# Supplementary Note: Sequential substitutions in an antibody Fv directed at an actinomycetotal primosomal protein

The target was a primosomal protein from Actinomycetota; the sequence may represent one domain of it.

Target sequence: MAQDPRNALSQLMAALERHLEAVSSKRNDDDATVEQAYYQLEDAFLNYEEALGEKYGEYLPIALAEDEE

Starting Fv, heavy then light, each chain numbered sequentially: VH: EVQLVQSGAEVKKPGSSVKVSCKASGYNINSYGTNWVRQAPGQGLEWMGEINPYYGSLFYAQKFQGRVTITADKSTSTAYMELSSLRSEDTAVYYCARDGGSYPPSKYMAYWGQGTTVTVSS VL: DIQMTQSPSSLSASVGDRVTITCRISENANRRLAWYQQKPGKAPKLLIYAASNLADGVPSRFSGSGSGTDFTLTISSLQPEDFATYYCQHYYFDSTTFGQGTKLEIK

Here is the predicted structure of the unmutated complex.
């Protein structure tokens, strides 16, 4: 069962804030914090989109980036 | 053309160390993660760790923490995995593998080296 | 610790058969799952990434599906060259885990 959309939205908003903070605070010493924030944001986005789809039959007008090799 | 060419087979005594090299060509090793995976005879794949110069990150599987050292040399485009305090259970084929990319992160293993057989025996 | 279980551990099938291999993961992986083929004496080869994306050069008879905890690799019409062991892999920013493997024998 998907989360409640309101709760999933709150988690997505927090993940976006953490990602921006990680990117804006990145140092020249190569920091893995941006990678961690990226994955946590990906999780929150997918959880929110699933919650919207299950409860309301709605989807976002954006898609996750994928790198094909 | 992306290629990973590993160093040759090694026979080692228990208690010693081994260092396997993985020479990358066709791409910039600073832009991708390099993983190390081993496979004991008749067994499955076992992840050992990853170095990613793009993020400056280095992760080890808990099982190998303290015995494994993974490094990369950008000037020679070569990654290394060193495993210390070898035991007979470390007899395996050791692979290096490049991921799908660092930004966005794509941690599946898109390209593999040919494998390096390490035999630990007295 | 993430637990990954492939099913079945081994199987035999005939050329032309539809084959299904499953991978169950103890945590929500979303779509961060890959499938590999390994033939005896060879390095693994990437088949599927991001649960359902076919890697370059992989025949279209291979497909992947699933998200979350349950994932499936399907071979729609088995060919003699598909004799191999198949592995699923869950990947994350700081870790990766492989399933135990599924050995596929062609009759």
């Amino acid at each position: 069962m998907a989360q409640d959309p309101r709760n999933a939205l709150s988690q997505l908003m927090a993940a976006l804030e953490r990602h921006l903070e990680a990117v804006s605070s990145k140092r020249n010493d190569d920091d893995a914090t941006v990678e961690q924030a990226y994955y946590q944001l990906e999780d929150a986005f997918l959880n929110y989109e699933e919650a919207l789809g299950e409860k309301y039959g709605e989807y976002l007008p954006i898609a996750l980036a994928e790198d094909e090799e | 053309e992306v290629q990973l060419v590993q160093s040759g087979a090694e026979v080692k005594k228990p208690g010693s160390s081994v260092k396997v090299s993985c020479k990358a060509s066709g791409y910039n090793i600073n832009s991708y993660g390099t993983n190390w995976v081993r496979q004991a005879p008749g067994q499955g794949l076992e992840w050992m760790g990853e170095i990613n110069p793009y993020y400056g990150s280095l992760f080890y599987a808990q099982k190998f923490q303290g015995r494994v050292t993974i490094t990369a040399d950008k000037s020679t485009s070569t990654a290394y995995m060193e495993l210390s305090s070898l035991r007979s259970e470390d007899t395996a084929v050791y692979y290096c593998a490049r991921d799908g990319g660092s930004y966005p992160p794509s941690k599946y293993m898109a390209y593999w080296g040919q494998g390096t057989t390490v035999t630990v025996s007295s | 610790d993430i637990q990954m279980t492939q099913s079945p551990s081994s199987l035999s099938a005939s050329v032309g058969d539809r084959v299904t291999i499953t991978c169950r993961i103890s945590e929500n992986a979303n779509r961060r799952l890959a499938w590999y083929q390994q033939k005896p004496g060879k390095a693994p080869k990437l088949l599927i990434y991001a649960a359902s994306n076919l890697a370059d050069g992989v025949p279209s008879r291979f497909s992947g599906s699933g998200s979350g905890t349950d994932f499936t690799l399907t071979i729609s019409s088995l060919q003699p060259e598909d004799f191999a062991t198949y592995y699923c892999q869950h990947y994350y920013f700081d870790s990766t885990t492989f399933g135990q493997g599924t050995k596929l024998e062609i009759k």

Every complex described here was modelled and every verdict on binding was inferred from those models; nothing was measured.

## 1. Heavy Y55F with light N30R

Trial 1 combined heavy Y55F, in CDR-H2, with light N30R, in CDR-L1. The pair was predicted to be advantageous, and the double variant became the reference.

Heavy Tyr55 had packed against target Val34 and Glu35, and its backbone had hydrogen-bonded to the backbones of Asp31 and Ala32. Phe55 kept the packing but lost the backbone bonds. Light Asn30 had hydrogen-bonded to target Asp43 and packed on Leu46. Arg30 packed on both, formed a salt bridge with Asp43 and hydrogen-bonded to Asn47. Elsewhere, heavy Ser57 gained a hydrogen bond to Glu35, and the light Arg32 side chain gained one to the backbone of Tyr39. The positive charge placed beside Asp43 probably contributed, but the two substitutions were not separated.

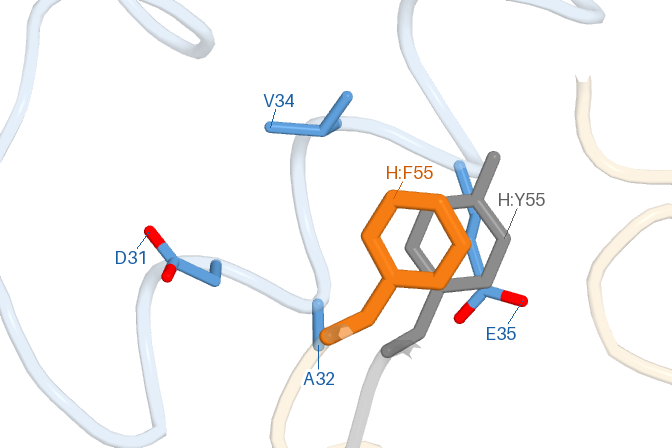
Heavy Y55F, with the old side chain in gray, the new one in orange and target residues Asp31, Ala32, Val34 and Glu35 in blue. These views use one predicted model apiece and draw its polar contacts as dashes; the text counts only contacts that most of the models share.

## 2. Heavy G56A with heavy K107Y

Trial 2 made two heavy-chain substitutions, G56A in CDR-H2 and K107Y in CDR-H3. Together they were predicted to be strongly damaging, and the reference was retained.

In the reference, Gly56 had only marginal contact with target Asp29, whereas Lys107 formed a salt bridge with Glu35. The variant could not be placed on the target with confidence, so no new contacts can be described. Tyrosine carries no positive charge to pair with Glu35, which may explain part of the loss; the share due to G56A is unknown.

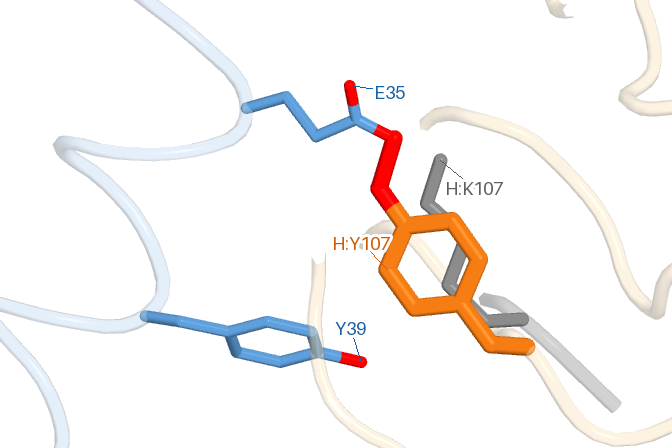
Heavy K107Y, shown with target residues Glu35 and Tyr39.

## 3. Light Y91I with light F93V

Trial 3 replaced two CDR-L3 aromatics, through light Y91I and light F93V. The result was a far poorer predicted binder than the reference, which stayed in place.

Phe93 had packed against target Glu35, Gln36 and Tyr39. Tyr91 sat at the edge of the interface, with slight contact to Tyr39 and Glu66. No reliable placement of the variant was obtained. Both new side chains were aliphatic, and the loss of aromatic surface near Tyr39 is a plausible reason for the decline, although the trial cannot say which position mattered more.

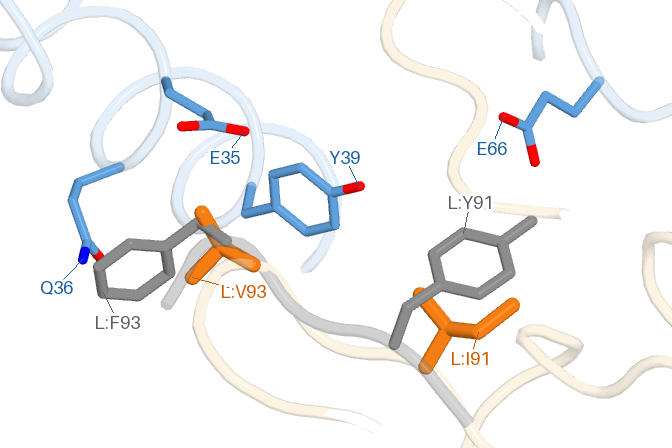
Light F93V and light Y91I, shown with target residues Glu35, Gln36, Tyr39 and Glu66.

## 4. Heavy F55V with heavy P105I

Trial 4 introduced heavy F55V in CDR-H2 and heavy P105I in CDR-H3. This combination, too, was predicted to be severely damaging and was not carried forward.

Phe55 had packed on target Val34 and Glu35. Pro105 had packed on Glu35, Tyr38 and Tyr39, and its backbone had hydrogen-bonded to Tyr39. The variant's pose was too uncertain to show what replaced these contacts. Valine is smaller than phenylalanine and may have covered less of the Val34 region, but P105I changed at the same time and could equally have been responsible.

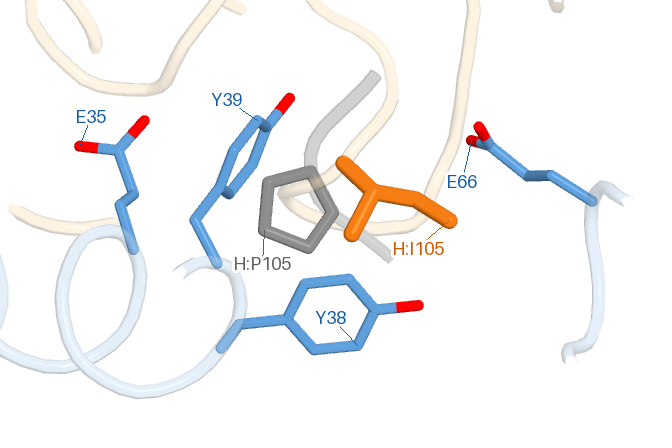
Heavy P105I laid onto the earlier design's pose, with target residues Glu35, Tyr38, Tyr39 and Glu66.

## 5. Heavy S106A with light R32E

Trial 5 paired heavy S106A, in CDR-H3, with light R32E, in CDR-L1. The pair was predicted to be highly damaging, so the reference did not change.

Heavy Ser106 had made only slight contact with target Tyr39 and Glu66. Light Arg32 did far more: it packed on Tyr39, hydrogen-bonded through its side chain to that residue's backbone, and formed salt bridges with Glu42 and Asp43. The model of the variant settled on no dependable arrangement. Glutamate would set a negative charge against two acidic target residues, and this reversal is the likeliest reason for the loss.

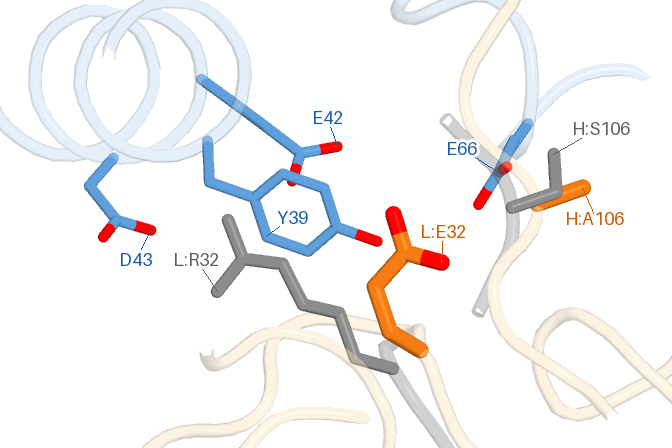
Light R32E and heavy S106A laid onto the earlier design's pose, with target residues Tyr39, Glu42, Asp43 and Glu66.

## 6. Light R31V with light F93L

Trial 6 tested light R31V, in CDR-L1, together with light F93L, in CDR-L3. Predicted binding fell far below that of the reference, which was kept.

Arg31 had formed a salt bridge with target Asp67, and Phe93 had packed on Glu35, Gln36 and Tyr39. With both replaced, the complex was again not confidently resolved. Valine cannot pair with the charge of Asp67, and leucine lacks an aromatic ring; either change could have contributed.

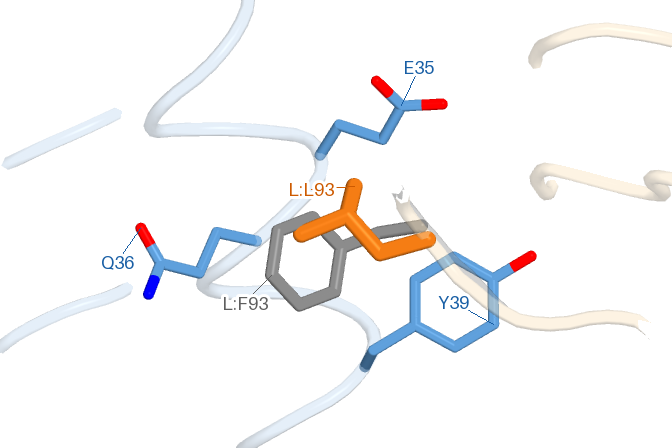
Light F93L, shown with target residues Glu35, Gln36 and Tyr39.

## 7. Heavy E50A with light R31K

Trial 7 joined heavy E50A, in CDR-H2, to light R31K, in CDR-L1. The variant was a poorer predicted binder, by a clear though not extreme margin, and the reference stood.

Heavy Glu50 had lain close to target Glu35, a pairing of like charges, and Ala50 made no stable contact. Light Lys31 kept the positive charge of Arg31 but not its salt bridge with Asp67. In CDR-H3, Pro104 lost its packing on Tyr38, and Pro105 lost both its packing on Glu35 and its backbone hydrogen bond to Tyr39. Tyr103 and Lys107 gained packing on Tyr38 and Tyr39, respectively. The lost salt bridge may have weighed against the variant, and removing the like charge at heavy 50 brought no visible compensation.

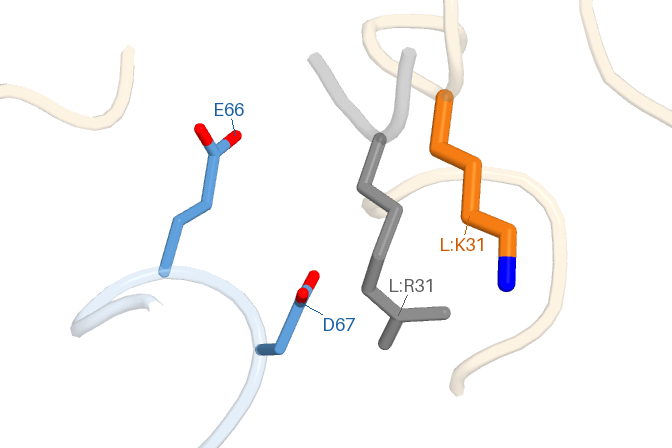
Light R31K, shown with target residues Glu66 and Asp67.

## 8. Heavy Y54E with light A50R

Trial 8 combined heavy Y54E, in CDR-H2, with light A50R, in CDR-L2. The double variant was a better predicted binder and replaced the reference.

Heavy Tyr54 had made no lasting contact with the target, and Glu54 only grazed Lys26. The larger change was in the light chain. Ala50 had packed on Glu66; Arg50 kept that packing and added salt bridges with Glu42, Glu66 and Asp67. Heavy Pro104 also gained packing on Glu66 and light Tyr91 on Tyr39, while heavy Ser57 lost its packing on Ala32. A positive charge among three acidic residues is a reasonable explanation for the gain, though Y54E was never tested apart from it.

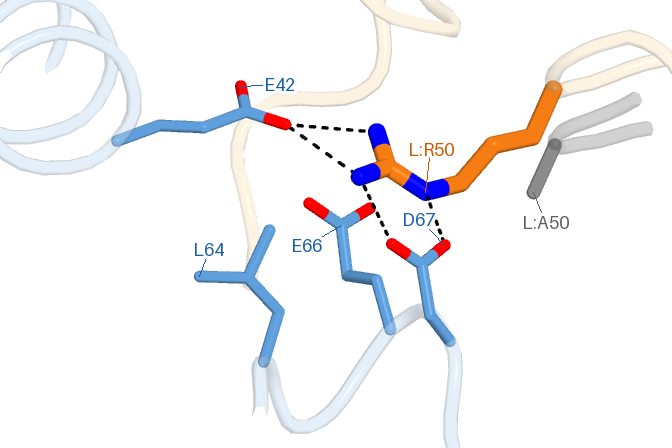
Light A50R, shown with target residues Glu42, Leu64, Glu66 and Asp67.

## 9. Heavy P104N with heavy P105H

Trial 9 replaced adjacent CDR-H3 prolines, through heavy P104N and heavy P105H. The change was predicted to be strongly damaging, and the reference from trial 8 remained.

Pro104 had packed on target Tyr38 and Glu66. Pro105 had packed on Glu35, Tyr38 and Tyr39, with a backbone hydrogen bond to Tyr39. No trustworthy pose emerged for the variant. Asparagine and histidine are more polar than proline and may have suited the tyrosine surface less well, but the two positions cannot be judged separately.

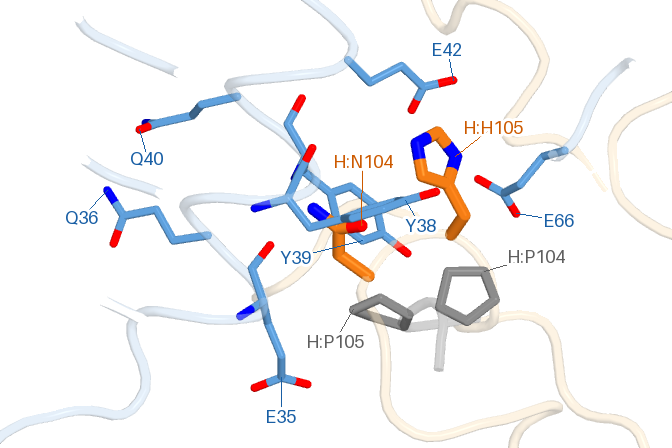
Heavy P105H and heavy P104N laid onto the earlier design's pose, with target residues Glu35, Gln36, Tyr38, Tyr39, Gln40, Glu42 and Glu66.

## 10. Heavy F55Y with light R30N

Trial 10 returned two positions to their starting residues, through heavy F55Y and light R30N. The variant was a far poorer predicted binder, and the reference was unchanged.

Heavy Tyr55 packed on target Glu35 but no longer on Val34. Light Asn30 kept a hydrogen bond to Asp43 and packing on Leu46, but lost the salt bridge with Asp43 and the hydrogen bond to Asn47. Light Arg31 also lost its salt bridge with Asp67, and light Arg50 its packing on Glu66. Some contacts appeared, including a hydrogen bond from heavy Ser106 to Asp67. Losing the charge at light 30 probably contributed, alongside any effect of F55Y.

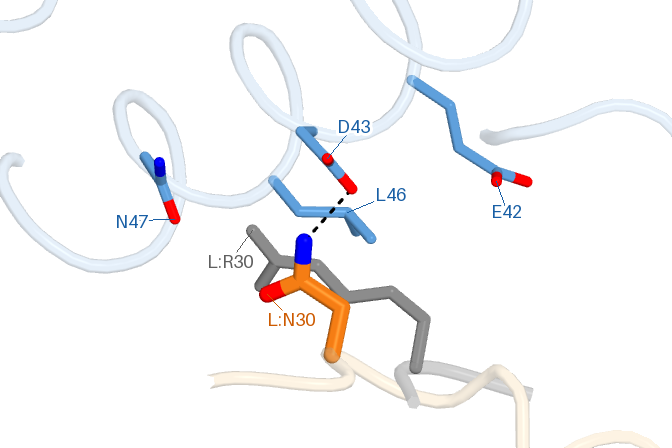
Light R30N, shown with target residues Glu42, Asp43, Leu46 and Asn47.

## 11. Heavy Y103Q with light Y91H

Trial 11 brought together heavy Y103Q, in CDR-H3, and light Y91H, in CDR-L3. The pair was predicted to be damaging, to a moderate degree, and was set aside.

Heavy Tyr103 had hydrogen-bonded to target Lys26; Gln103 made no stable contact. Light His91 retained the packing of Tyr91 on Tyr39 and added a hydrogen bond to it. The backbone hydrogen bond from heavy Pro105 to Tyr39 disappeared. The losses on the heavy chain may have outweighed the light-chain gain.

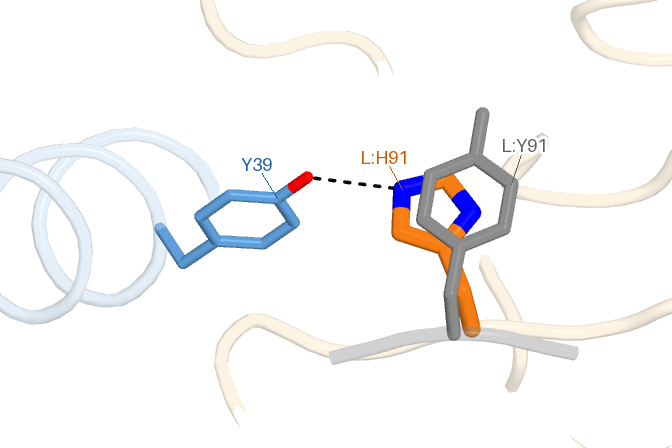
Light Y91H, shown with target residue Tyr39.

## 12. Heavy E50M with light Y92T

Trial 12 substituted heavy E50M, in CDR-H2, and light Y92T, in CDR-L3. Predicted binding was much poorer, and the reference was retained.

Heavy Met50 removed the like charge near target Glu35 but made no steady contact of its own. Light Tyr92 had packed on Tyr39 and hydrogen-bonded to Asp43; Thr92 only brushed Tyr39. Light Arg31 and Arg50 both lost their salt bridges with Asp67, and light Phe93 its packing on Glu35. Threonine's small, non-aromatic side chain probably left Tyr39 less well covered.

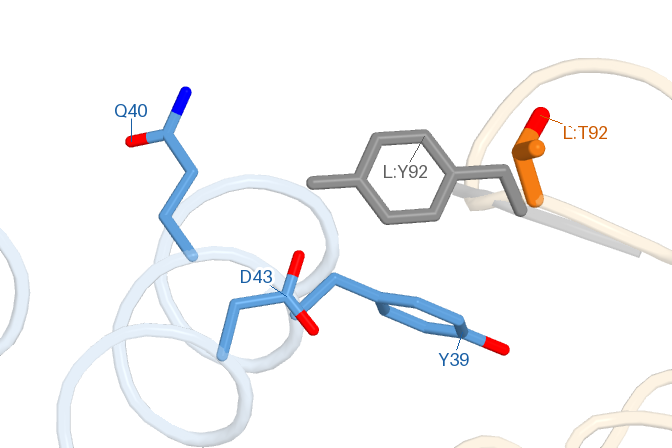
Light Y92T, shown with target residues Tyr39, Gln40 and Asp43.

## 13. Light R30V with light R31K

Trial 13 altered neighboring CDR-L1 residues, through light R30V and light R31K. The combination was predicted to be severely damaging and went no further.

Val30 packed on target Glu42, Asp43 and Leu46, but the salt bridge with Asp43 and the hydrogen bonds to Asp43 and Asn47 were gone. Lys31 again failed to hold a stable contact, losing the salt bridge with Asp67. Light Arg50 also lost its salt bridge with Glu66. Packing by an uncharged residue was apparently a weak substitute for charge pairing here.

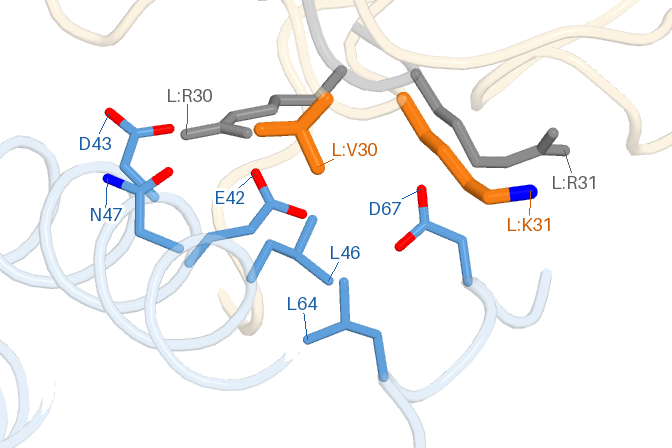
Light R30V and light R31K, shown with target residues Glu42, Asp43, Leu46, Asn47, Leu64 and Asp67.

## 14. Heavy K107R with light F93Y

Trial 14 made two conservative substitutions, heavy K107R in CDR-H3 and light F93Y in CDR-L3. Even so, the variant was a far poorer predicted binder than the reference, which remained.

Arg107 preserved the salt bridge with target Glu35, and Tyr93 packed on the same residues as Phe93: Glu35, Gln36 and Tyr39. The modelled contacts therefore do not explain the result, nor do they show which substitution was responsible.

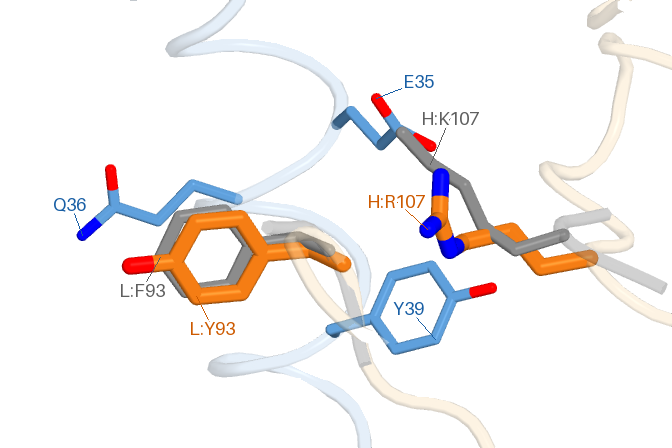
Light F93Y and heavy K107R, shown with target residues Glu35, Gln36 and Tyr39.

## 15. Light R30N with light R50A

Trial 15 returned two light-chain positions to their starting residues, through R30N in CDR-L1 and R50A in CDR-L2. The double reversion was predicted to be strongly damaging, and the reference was not replaced.

Asn30 kept a hydrogen bond to target Asp43 and packing on Leu46, while Ala50 kept only its packing on Glu66. The salt bridges of Arg30 with Asp43, and of Arg50 with Glu42, Glu66 and Asp67, were lost. Light Tyr92 also lost its hydrogen bond to Asp43. Removing two positive charges from an acidic surface is the probable reason.

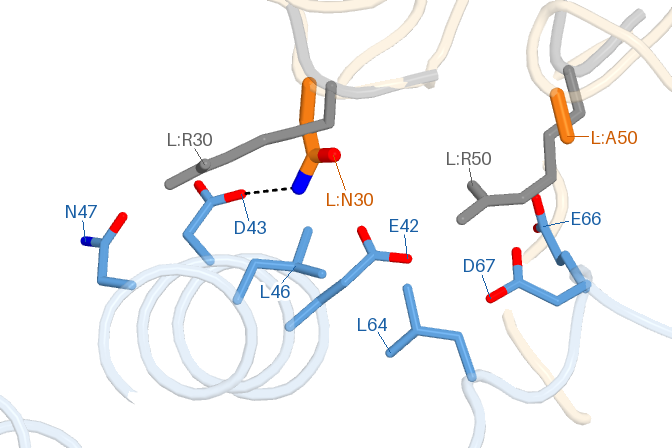
Light R30N and light R50A, shown with target residues Glu42, Asp43, Leu46, Asn47, Leu64, Glu66 and Asp67.

## Final design

The best predicted binder was the design from trial 8, which carried heavy Y54E and Y55F and light N30R and A50R. It was predicted to be far better than the starting Fv, with moderate confidence in its modelled interface.

Final Fv, heavy then light: VH: EVQLVQSGAEVKKPGSSVKVSCKASGYNINSYGTNWVRQAPGQGLEWMGEINPEFGSLFYAQKFQGRVTITADKSTSTAYMELSSLRSEDTAVYYCARDGGSYPPSKYMAYWGQGTTVTVSS VL: DIQMTQSPSSLSASVGDRVTITCRISENARRRLAWYQQKPGKAPKLLIYRASNLADGVPSRFSGSGSGTDFTLTISSLQPEDFATYYCQHYYFDSTTFGQGTKLEIK

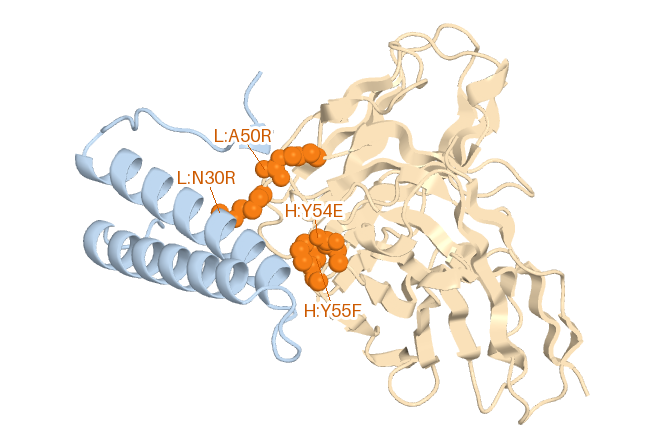
The whole final complex, with the target in pale blue, the binder in pale orange and the side chains that differ from the start as orange spheres.

## What this target wants from a binder

The predictions favored a positively charged light chain facing the target's acidic residues. Arginine at light 30, 31, 32 and 50 paired with Glu42, Asp43, Glu66 and Asp67. Every variant that replaced one of these arginines fared worse, though always alongside a second substitution. Lysine at light 31 lost the modelled salt bridge both times, so charge alone did not seem sufficient there.

Around Tyr39, the predictions favored aromatic side chains at light 91, 92 and 93. Phenylalanine looked the safest choice at light 93: valine, leucine and even tyrosine appeared only in much poorer variants. Histidine at light 91 kept its contact with Tyr39, but its pairing with heavy Y103Q leaves its own effect unclear.

On the heavy chain, phenylalanine at 55 was favored beside Val34 and Glu35, and prolines at 104 and 105 against Tyr38 and Tyr39. Lysine at 107 suited Glu35; arginine kept the salt bridge but came in a failed pair that the contacts do not explain. Tyrosine at 103, near Lys26, also seemed worth keeping. Glutamate at 54 arrived with light Arg50, so its own value is unknown.

The clearest things to avoid were acidic or uncharged replacements for the light-chain arginines, and small or aliphatic replacements for the aromatics facing Tyr39. Removing heavy Glu50, despite its closeness to Glu35, did not help in either pairing tried. Because substitutions were always made in pairs, these remain predicted preferences for each position, not isolated effects.